Minibinder substitutions against an EthD family reductase

The site on this EthD family reductase from Hyphomicrobiales posed a mixed chemical problem. A binder had to cover a partly nonpolar helical surface while also accommodating charged side chains and the polar backbone of an adjoining strand. Every structure and binding outcome described here came from a predictive model, and none was measured.

Target sequence: MIRRVSFIRRKDGITRDEFEAIWTGEHAAIVRQVPGIRGIRFSMIDHLAPADIGWDGVGETWFDTIADADRAFATEPFASRLAVNRPQFIGHAHSCYIVERDPVPPSALANLEEKK

Starting binder, 63 residues: MIKLTEKQVRDMVDYLKNQKKHNAPYYPSPEALYRRDVAITLKAMKAGGYDDAVIEAFARRTQ

Co-folded model of the target and the binder:
Amino acid sequence: MIRRVSFIRRKDGITRDEFEAIWTGEHAAIVRQVPGIRGIRFSMIDHLAPADIGWDGVGETWFDTIADADRAFATEPFASRLAVNRPQFIGHAHSCYIVERDPVPPSALANLEEKK
Amino acid sequence: MIKLTEKQVRDMVDYLKNQKKHNAPYYPSPEALYRRDVAITLKAMKAGGYDDAVIEAFARRTQ
């Protein structure tokens, strides 16, 4: 299973709350319907320090293969719907496929924390 | 036929041009990537049943 990761900056002239509302609402509703998608995680970036790192969010989508992900986002009607939707709230984005390296898997950390 | 407002068409074009601007430090030909993105969007609009006037307005603004 692979993960497609997107770093996203909001469109000029909207607030972070407006960005999040469209992203987790209408945008997520389209993305969850693309063929072969296994999971979605949208994360708002915390700007505690520094105040602004140039990104507002990190989007993650899971697929079985890179080819499946590429095909999913090229499939109609989703390709057309996303082409109209993204410009409503995204200023710019950069996307990549990641290769996971888990020296300590999350499940192992969760077991250490389960007593808290 | 699917129709878009003038603002929606401008927003789509501005988004792709802004992507070109932000790709420029990282790619040897940000213009080639922009033209690829325009071509993909045109193909998607035609396949999606968008009105021809909207598709032409988009194409004209990407020149």
């Amino acid at each position: 299973m692979i993960r497609r990761v997107s770093f996203i900056r909001r469109k000029d002239g909207i607030t972070r709350d407006e960005f999040e509302a469209i992203w987790t609402g209408e945008h997520a509703a389209i993305v969850r319907q693309v063929p072969g998608i296994r999971g979605i995680r949208f994360s708002m970036i915390d700007h505690l320090a520094p105040a602004d790192i140039g990104w507002d969010g990190v989007g993650e989508t899971w697929f079985d293969t890179i080819a499946d992900a590429d095909r999913a986002f090229a499939t109609e009607p989703f390709a057309s719907r996303l082409a109209v939707n993204r410009p409503q709230f995204i200023g710019h984005a950069h996307s990549c496929y990641i290769v996971e390296r888990d020296p300590v898997p999350p499940s192992a950390l969760a077991n250490l924390e389960e007593k808290k | 036929m699917i129709k878009l407002t003038e603002k929606q068409v401008r927003d789509m074009v501005d988004y792709l041009k802004n992507q070109k601007k932000h790709n420029a430090p990282y790619y040897p030909s940000p213009e080639a990537l922009y033209r690829r993105d325009v071509a993909i969007t045109l193909k998607a609009m035609k396949a999606g049943g968008y009105d021809d006037a909207v598709i032409e307005a988009f194409a004209r603004r990407t020149q």

In the starting model, the binder's first helix ran from the target's Val84 and Pro87 to the strand around His92, while its second helix lay near the target's Glu76 and Ser80. Each variant was built on the best design so far, called the baseline, and compared with it. All substitutions were in the binder.

1. D11E+N18M+Y26L altered the first helix. Binder Asp11 had formed a salt bridge with target Lys11, Asn18 had hydrogen-bonded to the target's Gly91 backbone, and Tyr26 had grazed its His94. The calculation disfavored the variant. Glu11 kept the salt bridge and Leu26 the faint contact, but Met18 only brushed Gly91 and His92. Methionine's side chain cannot replace an amide's hydrogen bond, which may explain the decline.

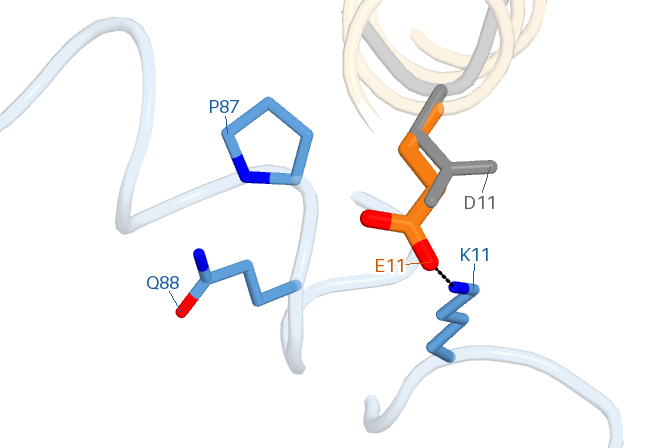
D11E near target Lys11, Pro87 and Gln88, with the old side chain gray, the new one orange and target residues blue. These views use one predicted model apiece and draw its polar contacts as dashes; the text goes by what most predictions agree on, which may be fewer bonds.

2. D11Y+M12R+A44S replaced the partner of target Lys11, a methionine resting on target Val84 and Pro87, and a second-helix alanine against target Ser80. The result was strongly disfavored, with no reliable binding pose. Putting arginine's charge on a nonpolar patch was one plausible cause.

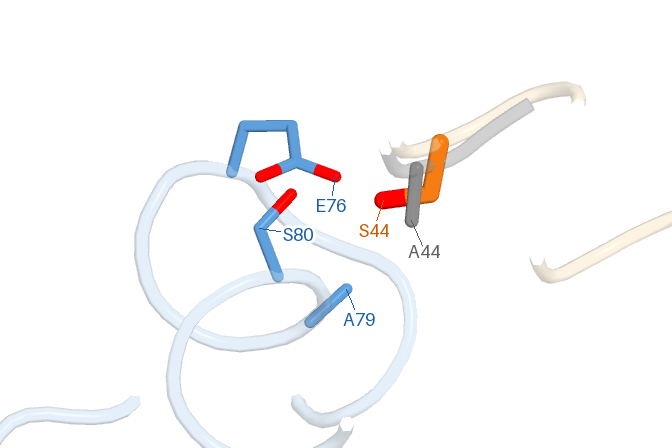
A44S, overlaid on the baseline pose, with target Glu76, Ala79 and Ser80.

3. D11W+H22Y+G48A enlarged three residues: Asp11 at the salt bridge, His22 against target His92, and Gly48, which skimmed target Glu76 and Ser80. The calculation strongly disfavored the combination and could not place it with confidence. Crowding was possible, but could not be traced to one position.

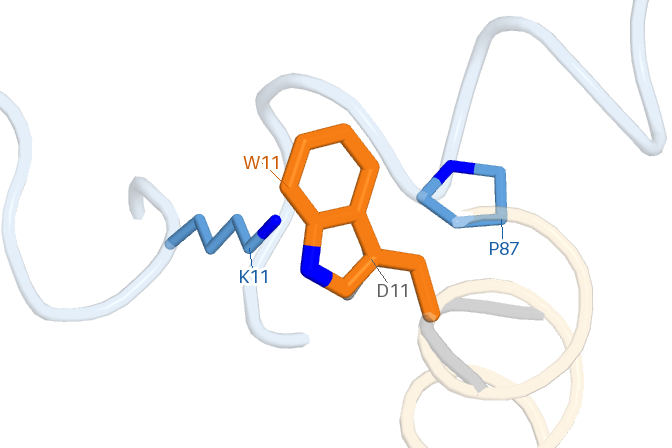
D11W, overlaid on the baseline pose, with target Lys11 and Pro87.

4. Y15H+N18D+H22M changed the middle of the first helix, where Tyr15 had lain across target Arg86, Pro87 and Ile90, and Asn18 and His22 had met the strand. This variant was heavily disfavored, and its position on the target was uncertain. Histidine offers less nonpolar surface than tyrosine, and aspartate lacks asparagine's hydrogen-bond donor, so either could have contributed.

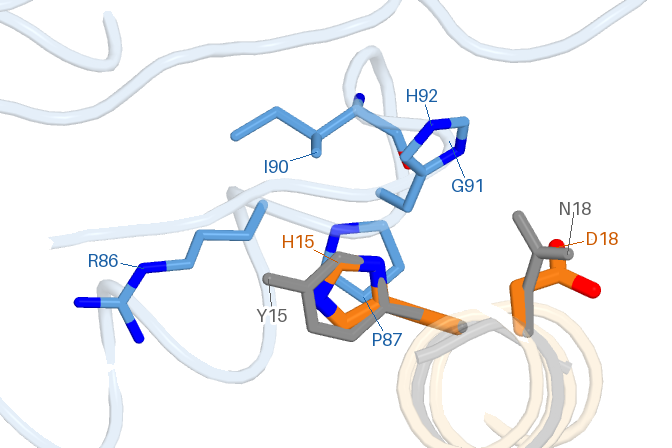
Y15H and N18D with target Arg86, Pro87, Ile90, Gly91 and His92.

5. D11V+A44I put branched, nonpolar residues in place of the aspartate paired with target Lys11 and the alanine touching target Ser80. The pair was strongly disfavored by the calculation, and no dependable pose emerged. Valine may have suited the polar surroundings poorly, or isoleucine may have held the second helix away.

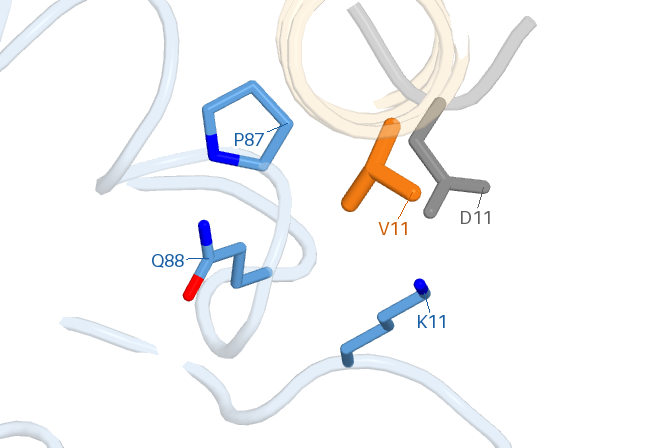
D11V, overlaid on the baseline pose, with target Lys11, Pro87 and Gln88.

6. N23Q+Y26L changed two first-helix residues that had only lightly touched target His94. The calculation disfavored this by a wide margin and left the pose unresolved. Because Leu26 had been compatible with a pose in variant 1, suspicion fell on the longer amide at 23, although the faint original contacts did not explain so large a drop.

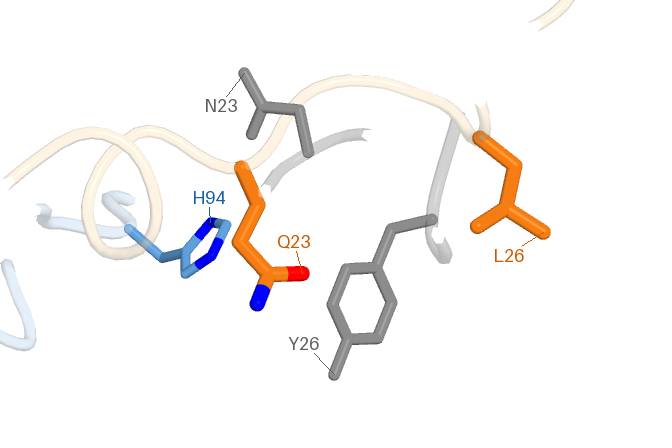
Y26L and N23Q, overlaid on the baseline pose, with target His94.

7. N18E+H22D+A44V introduced acids where Asn18 and His22 had met target Gly91 and His92, and enlarged the alanine beside target Ser80. The variant was strongly disfavored and had no credible placement. Carboxylates are costly to remove from water and cannot donate hydrogen bonds to backbone carbonyls, so they may have matched the strand poorly.

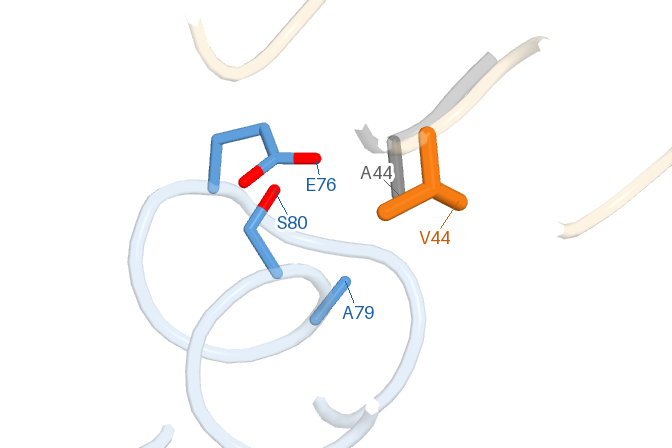
A44V with target Glu76, Ala79 and Ser80.

8. L4F+Q19E replaced a loop leucine lying on target Val84 and a first-helix glutamine that leaned on target His92 and hydrogen-bonded to the Ala93 backbone. Strongly disfavored by the calculation, the variant yielded no trustworthy complex. Glutamate kept glutamine's shape but lacked its donor group, a likely liability, though phenylalanine's bulk could also have mattered.

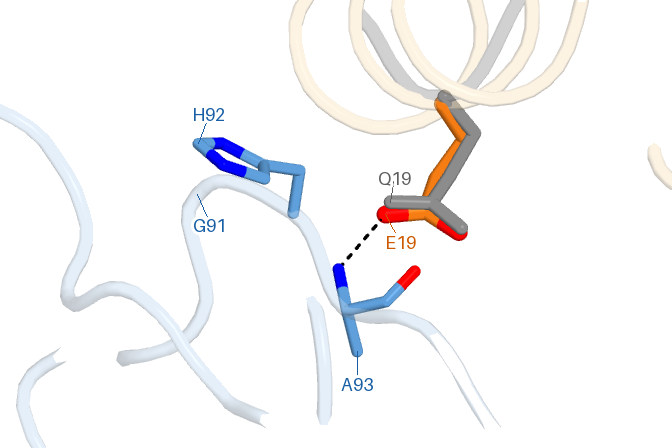
Q19E with target Gly91, His92 and Ala93.

9. N23S+A47L+G48M shortened the asparagine near target His94 and enlarged two second-helix residues, Ala47 against target Glu76 and Gly48 just reaching Glu76 and Ser80. The calculation strongly disfavored it, without settling on a pose. Two large nonpolar side chains may have fitted this polar patch badly, and serine may have fallen short of the strand.

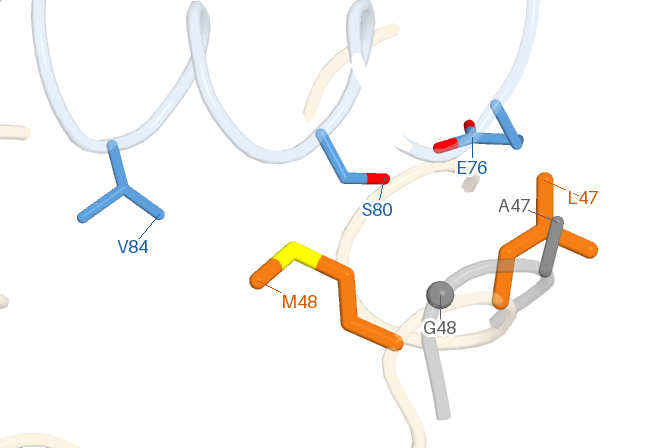
G48M and A47L with target Glu76, Ser80 and Val84.

10. G48I+Y50S added bulk at Gly48, close to target Glu76 and Ser80, and removed the ring of loop residue Tyr50, which had covered target Ser80 and Val84. The variant was disfavored, and its pose was doubtful. Serine could hardly have covered the same surface, and isoleucine may have crowded the helix end.

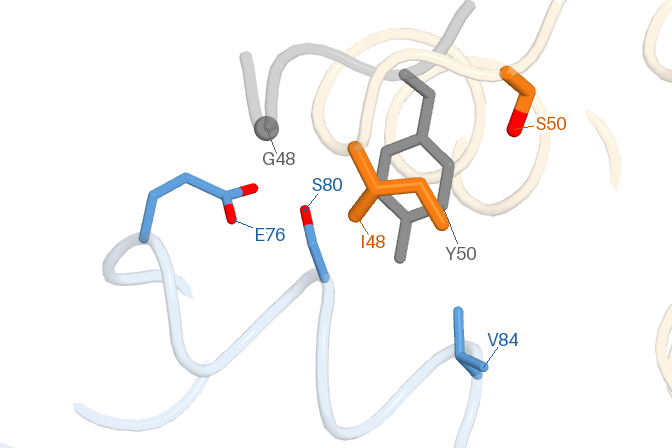
Y50S and G48I with target Glu76, Ser80 and Val84.

11. V9I+A47E changed a first-helix valine with no persistent target contact and the alanine against target Glu76. The calculation strongly favored this variant, which became the baseline. Ile9 still made no steady contact, and Glu47 sat near Glu76, a pairing that would normally repel. Elsewhere, binder Asn23 gained hydrogen bonds to target His94 and the Ala93 backbone. The binder may have seated better along the strand, but the substituted residues' own contacts did not explain the gain.

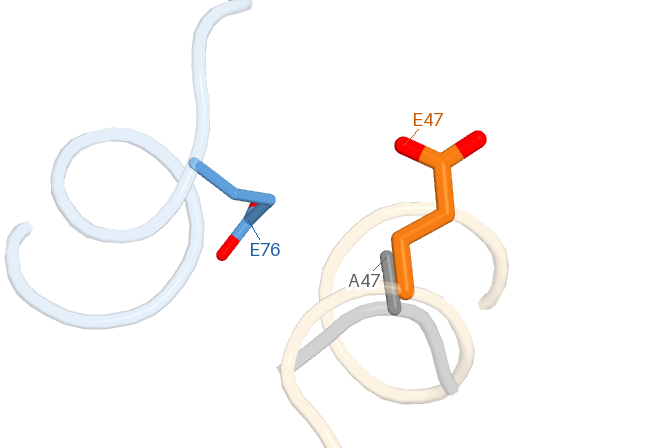
A47E with target Glu76.

12. D11N+Y26K neutralized the aspartate paired with target Lys11 and replaced Tyr26, which in the new baseline rested on target His94. The variant was heavily disfavored by the calculation and could not be reliably positioned. Exchanging an aromatic ring for a flexible, charged chain may have cost the His94 packing, although this pair alone could not separate the two substitutions.

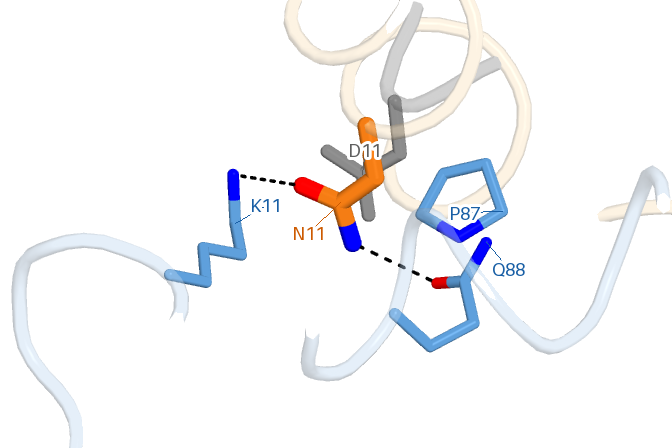
D11N with target Lys11, Pro87 and Gln88.

13. H22F+A44V+Y50Q altered His22 on target His92, Ala44 on target Ala79 and Ser80, and Tyr50 on target Ser80 and Val84. The calculation disfavored the set. Phe22 still met His92, but Val44 retained only Ser80, and Gln50 had no lasting contact. Binder Asp11 gained packing against target Lys11 and Pro87, while Met12 lost target Ala83. Thinner coverage of the target helix probably contributed, consistent with variant 10.

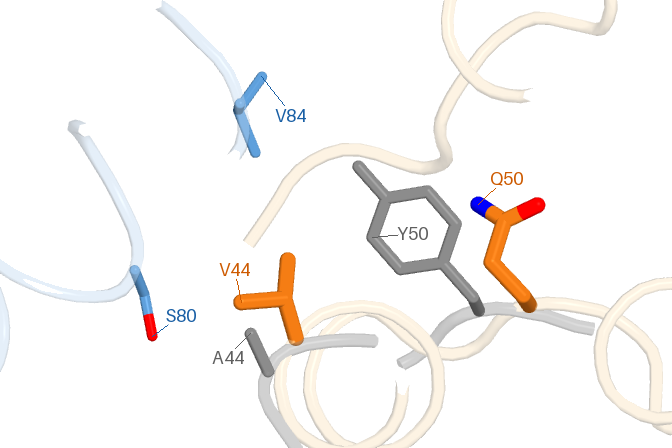
A44V and Y50Q with target Ser80 and Val84, the earlier binder overlaid on the variant's pose.

14. D11R+Q19E+N23Q changed the salt-bridging aspartate and two amides, Gln19 and Asn23, both hydrogen-bonded to the target's Ala93 backbone and the latter also to His94. The outcome was strongly disfavored, with no convincing pose. Arginine could have repelled target Lys11, and the other substitutions, both seen in earlier disfavored variants, may have disrupted bonding to the strand.

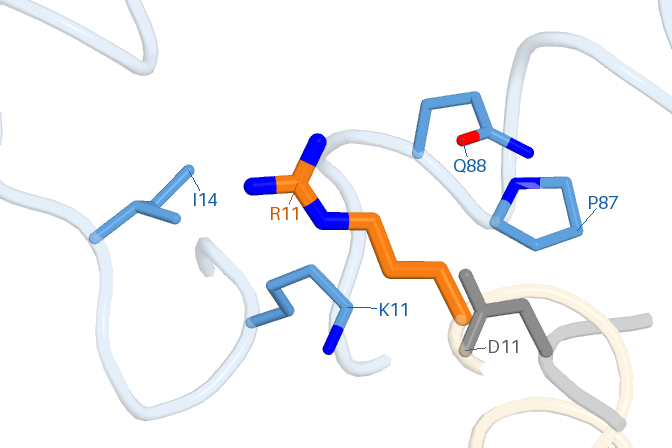
D11R with target Lys11, Ile14, Pro87 and Gln88.

15. M1S+D11N+P28S combined two loop positions lacking steady target contacts with the aspartate bridged to target Lys11. This variant was favored by the calculation and became the baseline, retaining V9I+A47E. Neither serine engaged the target. Asn11 packed against target Lys11, Pro87 and Gln88 and hydrogen-bonded to Gln88, which also gained packing and a backbone hydrogen bond from binder Gln8. Binder Lys7 no longer sat near the like-charged Lys11, while Met12 lost target Ala83 and Tyr15 lost target Arg86. The new polar network may have outweighed the salt bridge, though the serines could have helped indirectly. The result also pointed to Y26K as the likelier problem in variant 12.

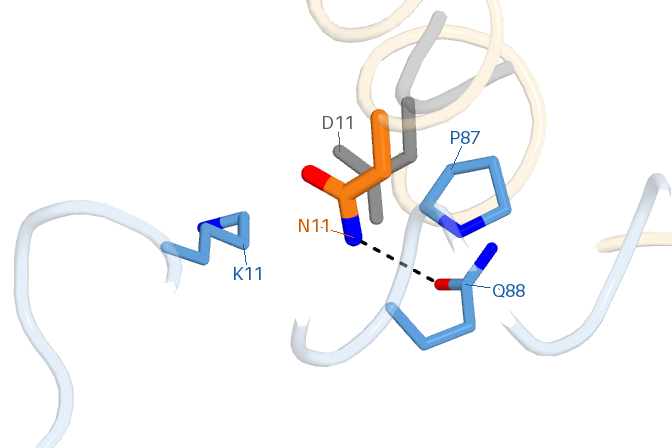
D11N with target Lys11, Pro87 and Gln88.

16. K20A+T62S trimmed residues in the first and third helices, neither in regular contact with the target. The calculation disfavored the pair. The new residues also made no steady contact, but binder Ala44 lost its packing on target Ala79. A small shift of the binder was possible, though the contacts offered no direct explanation.

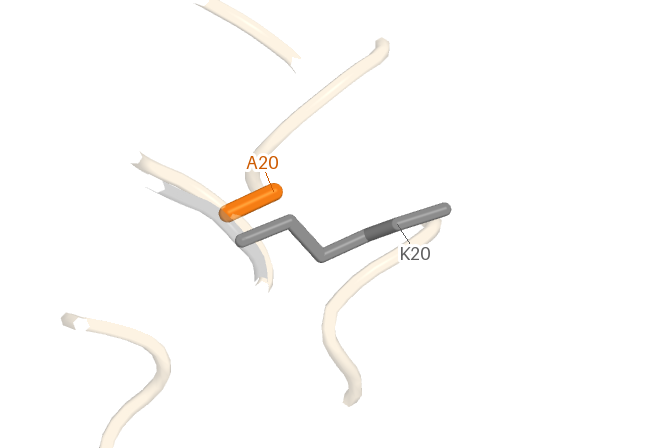
K20A, with no target residue close enough to be drawn.

17. L33I+L42I+V54S changed two second-helix leucines and a third-helix valine, none with a sustained target contact. The calculation was essentially indifferent, and the baseline was kept. The replacements stayed off the interface, which probably explained the small effect, although binder Gln8 lost its backbone hydrogen bond to target Gln88.

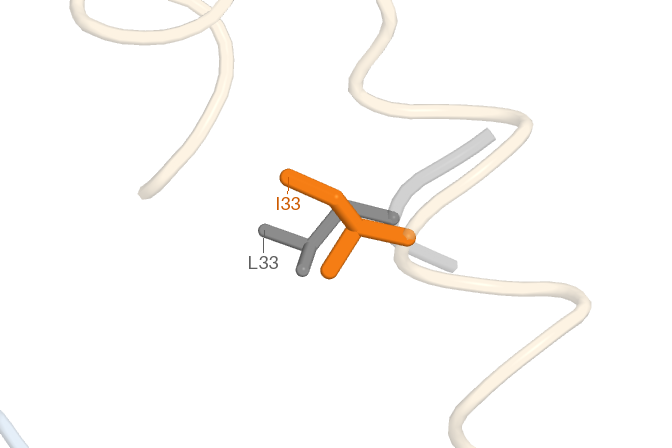
L33I, with no target residue close enough to be drawn.

The best design was variant 15, carrying M1S+V9I+D11N+P28S+A47E. The calculation strongly favored it over the starting binder and modelled its interface with confidence.

Final binder: SIKLTEKQIRNMVDYLKNQKKHNAPYYSSPEALYRRDVAITLKAMKEGGYDDAVIEAFARRTQ

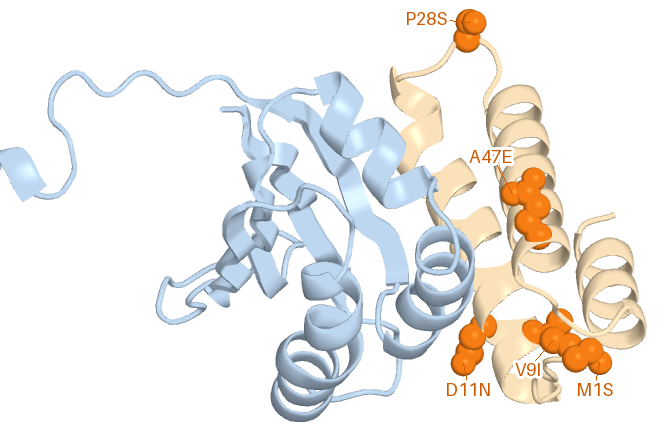
The final complex, with the target pale blue, the binder pale orange and side chains differing from the start shown as orange spheres.

Because every variant combined substitutions, preferences at single positions remained inferences. The predictions favored nonpolar or aromatic cover over the target's Val84, Pro87 and Ile90, supplied by binder Leu4, Met12, Tyr15 and Tyr50, with a small Ala44 against target Ala79 and Ser80. Along the target strand from Gly91 to His94, they favored neutral amides at binder positions 18, 19 and 23, with a ring at 22 against His92 and tyrosine retained at 26. Near target Lys11 and Gln88, binder Asn11 and Gln8 served without a salt bridge, and Glu47 was accepted despite neighboring target Glu76.

The predictions argued against acids facing the strand, a positive charge at binder positions 11, 12 or 26, large or branched nonpolar residues at 11, extra bulk at 44 or 48, and loss of the rings at 15 or 50.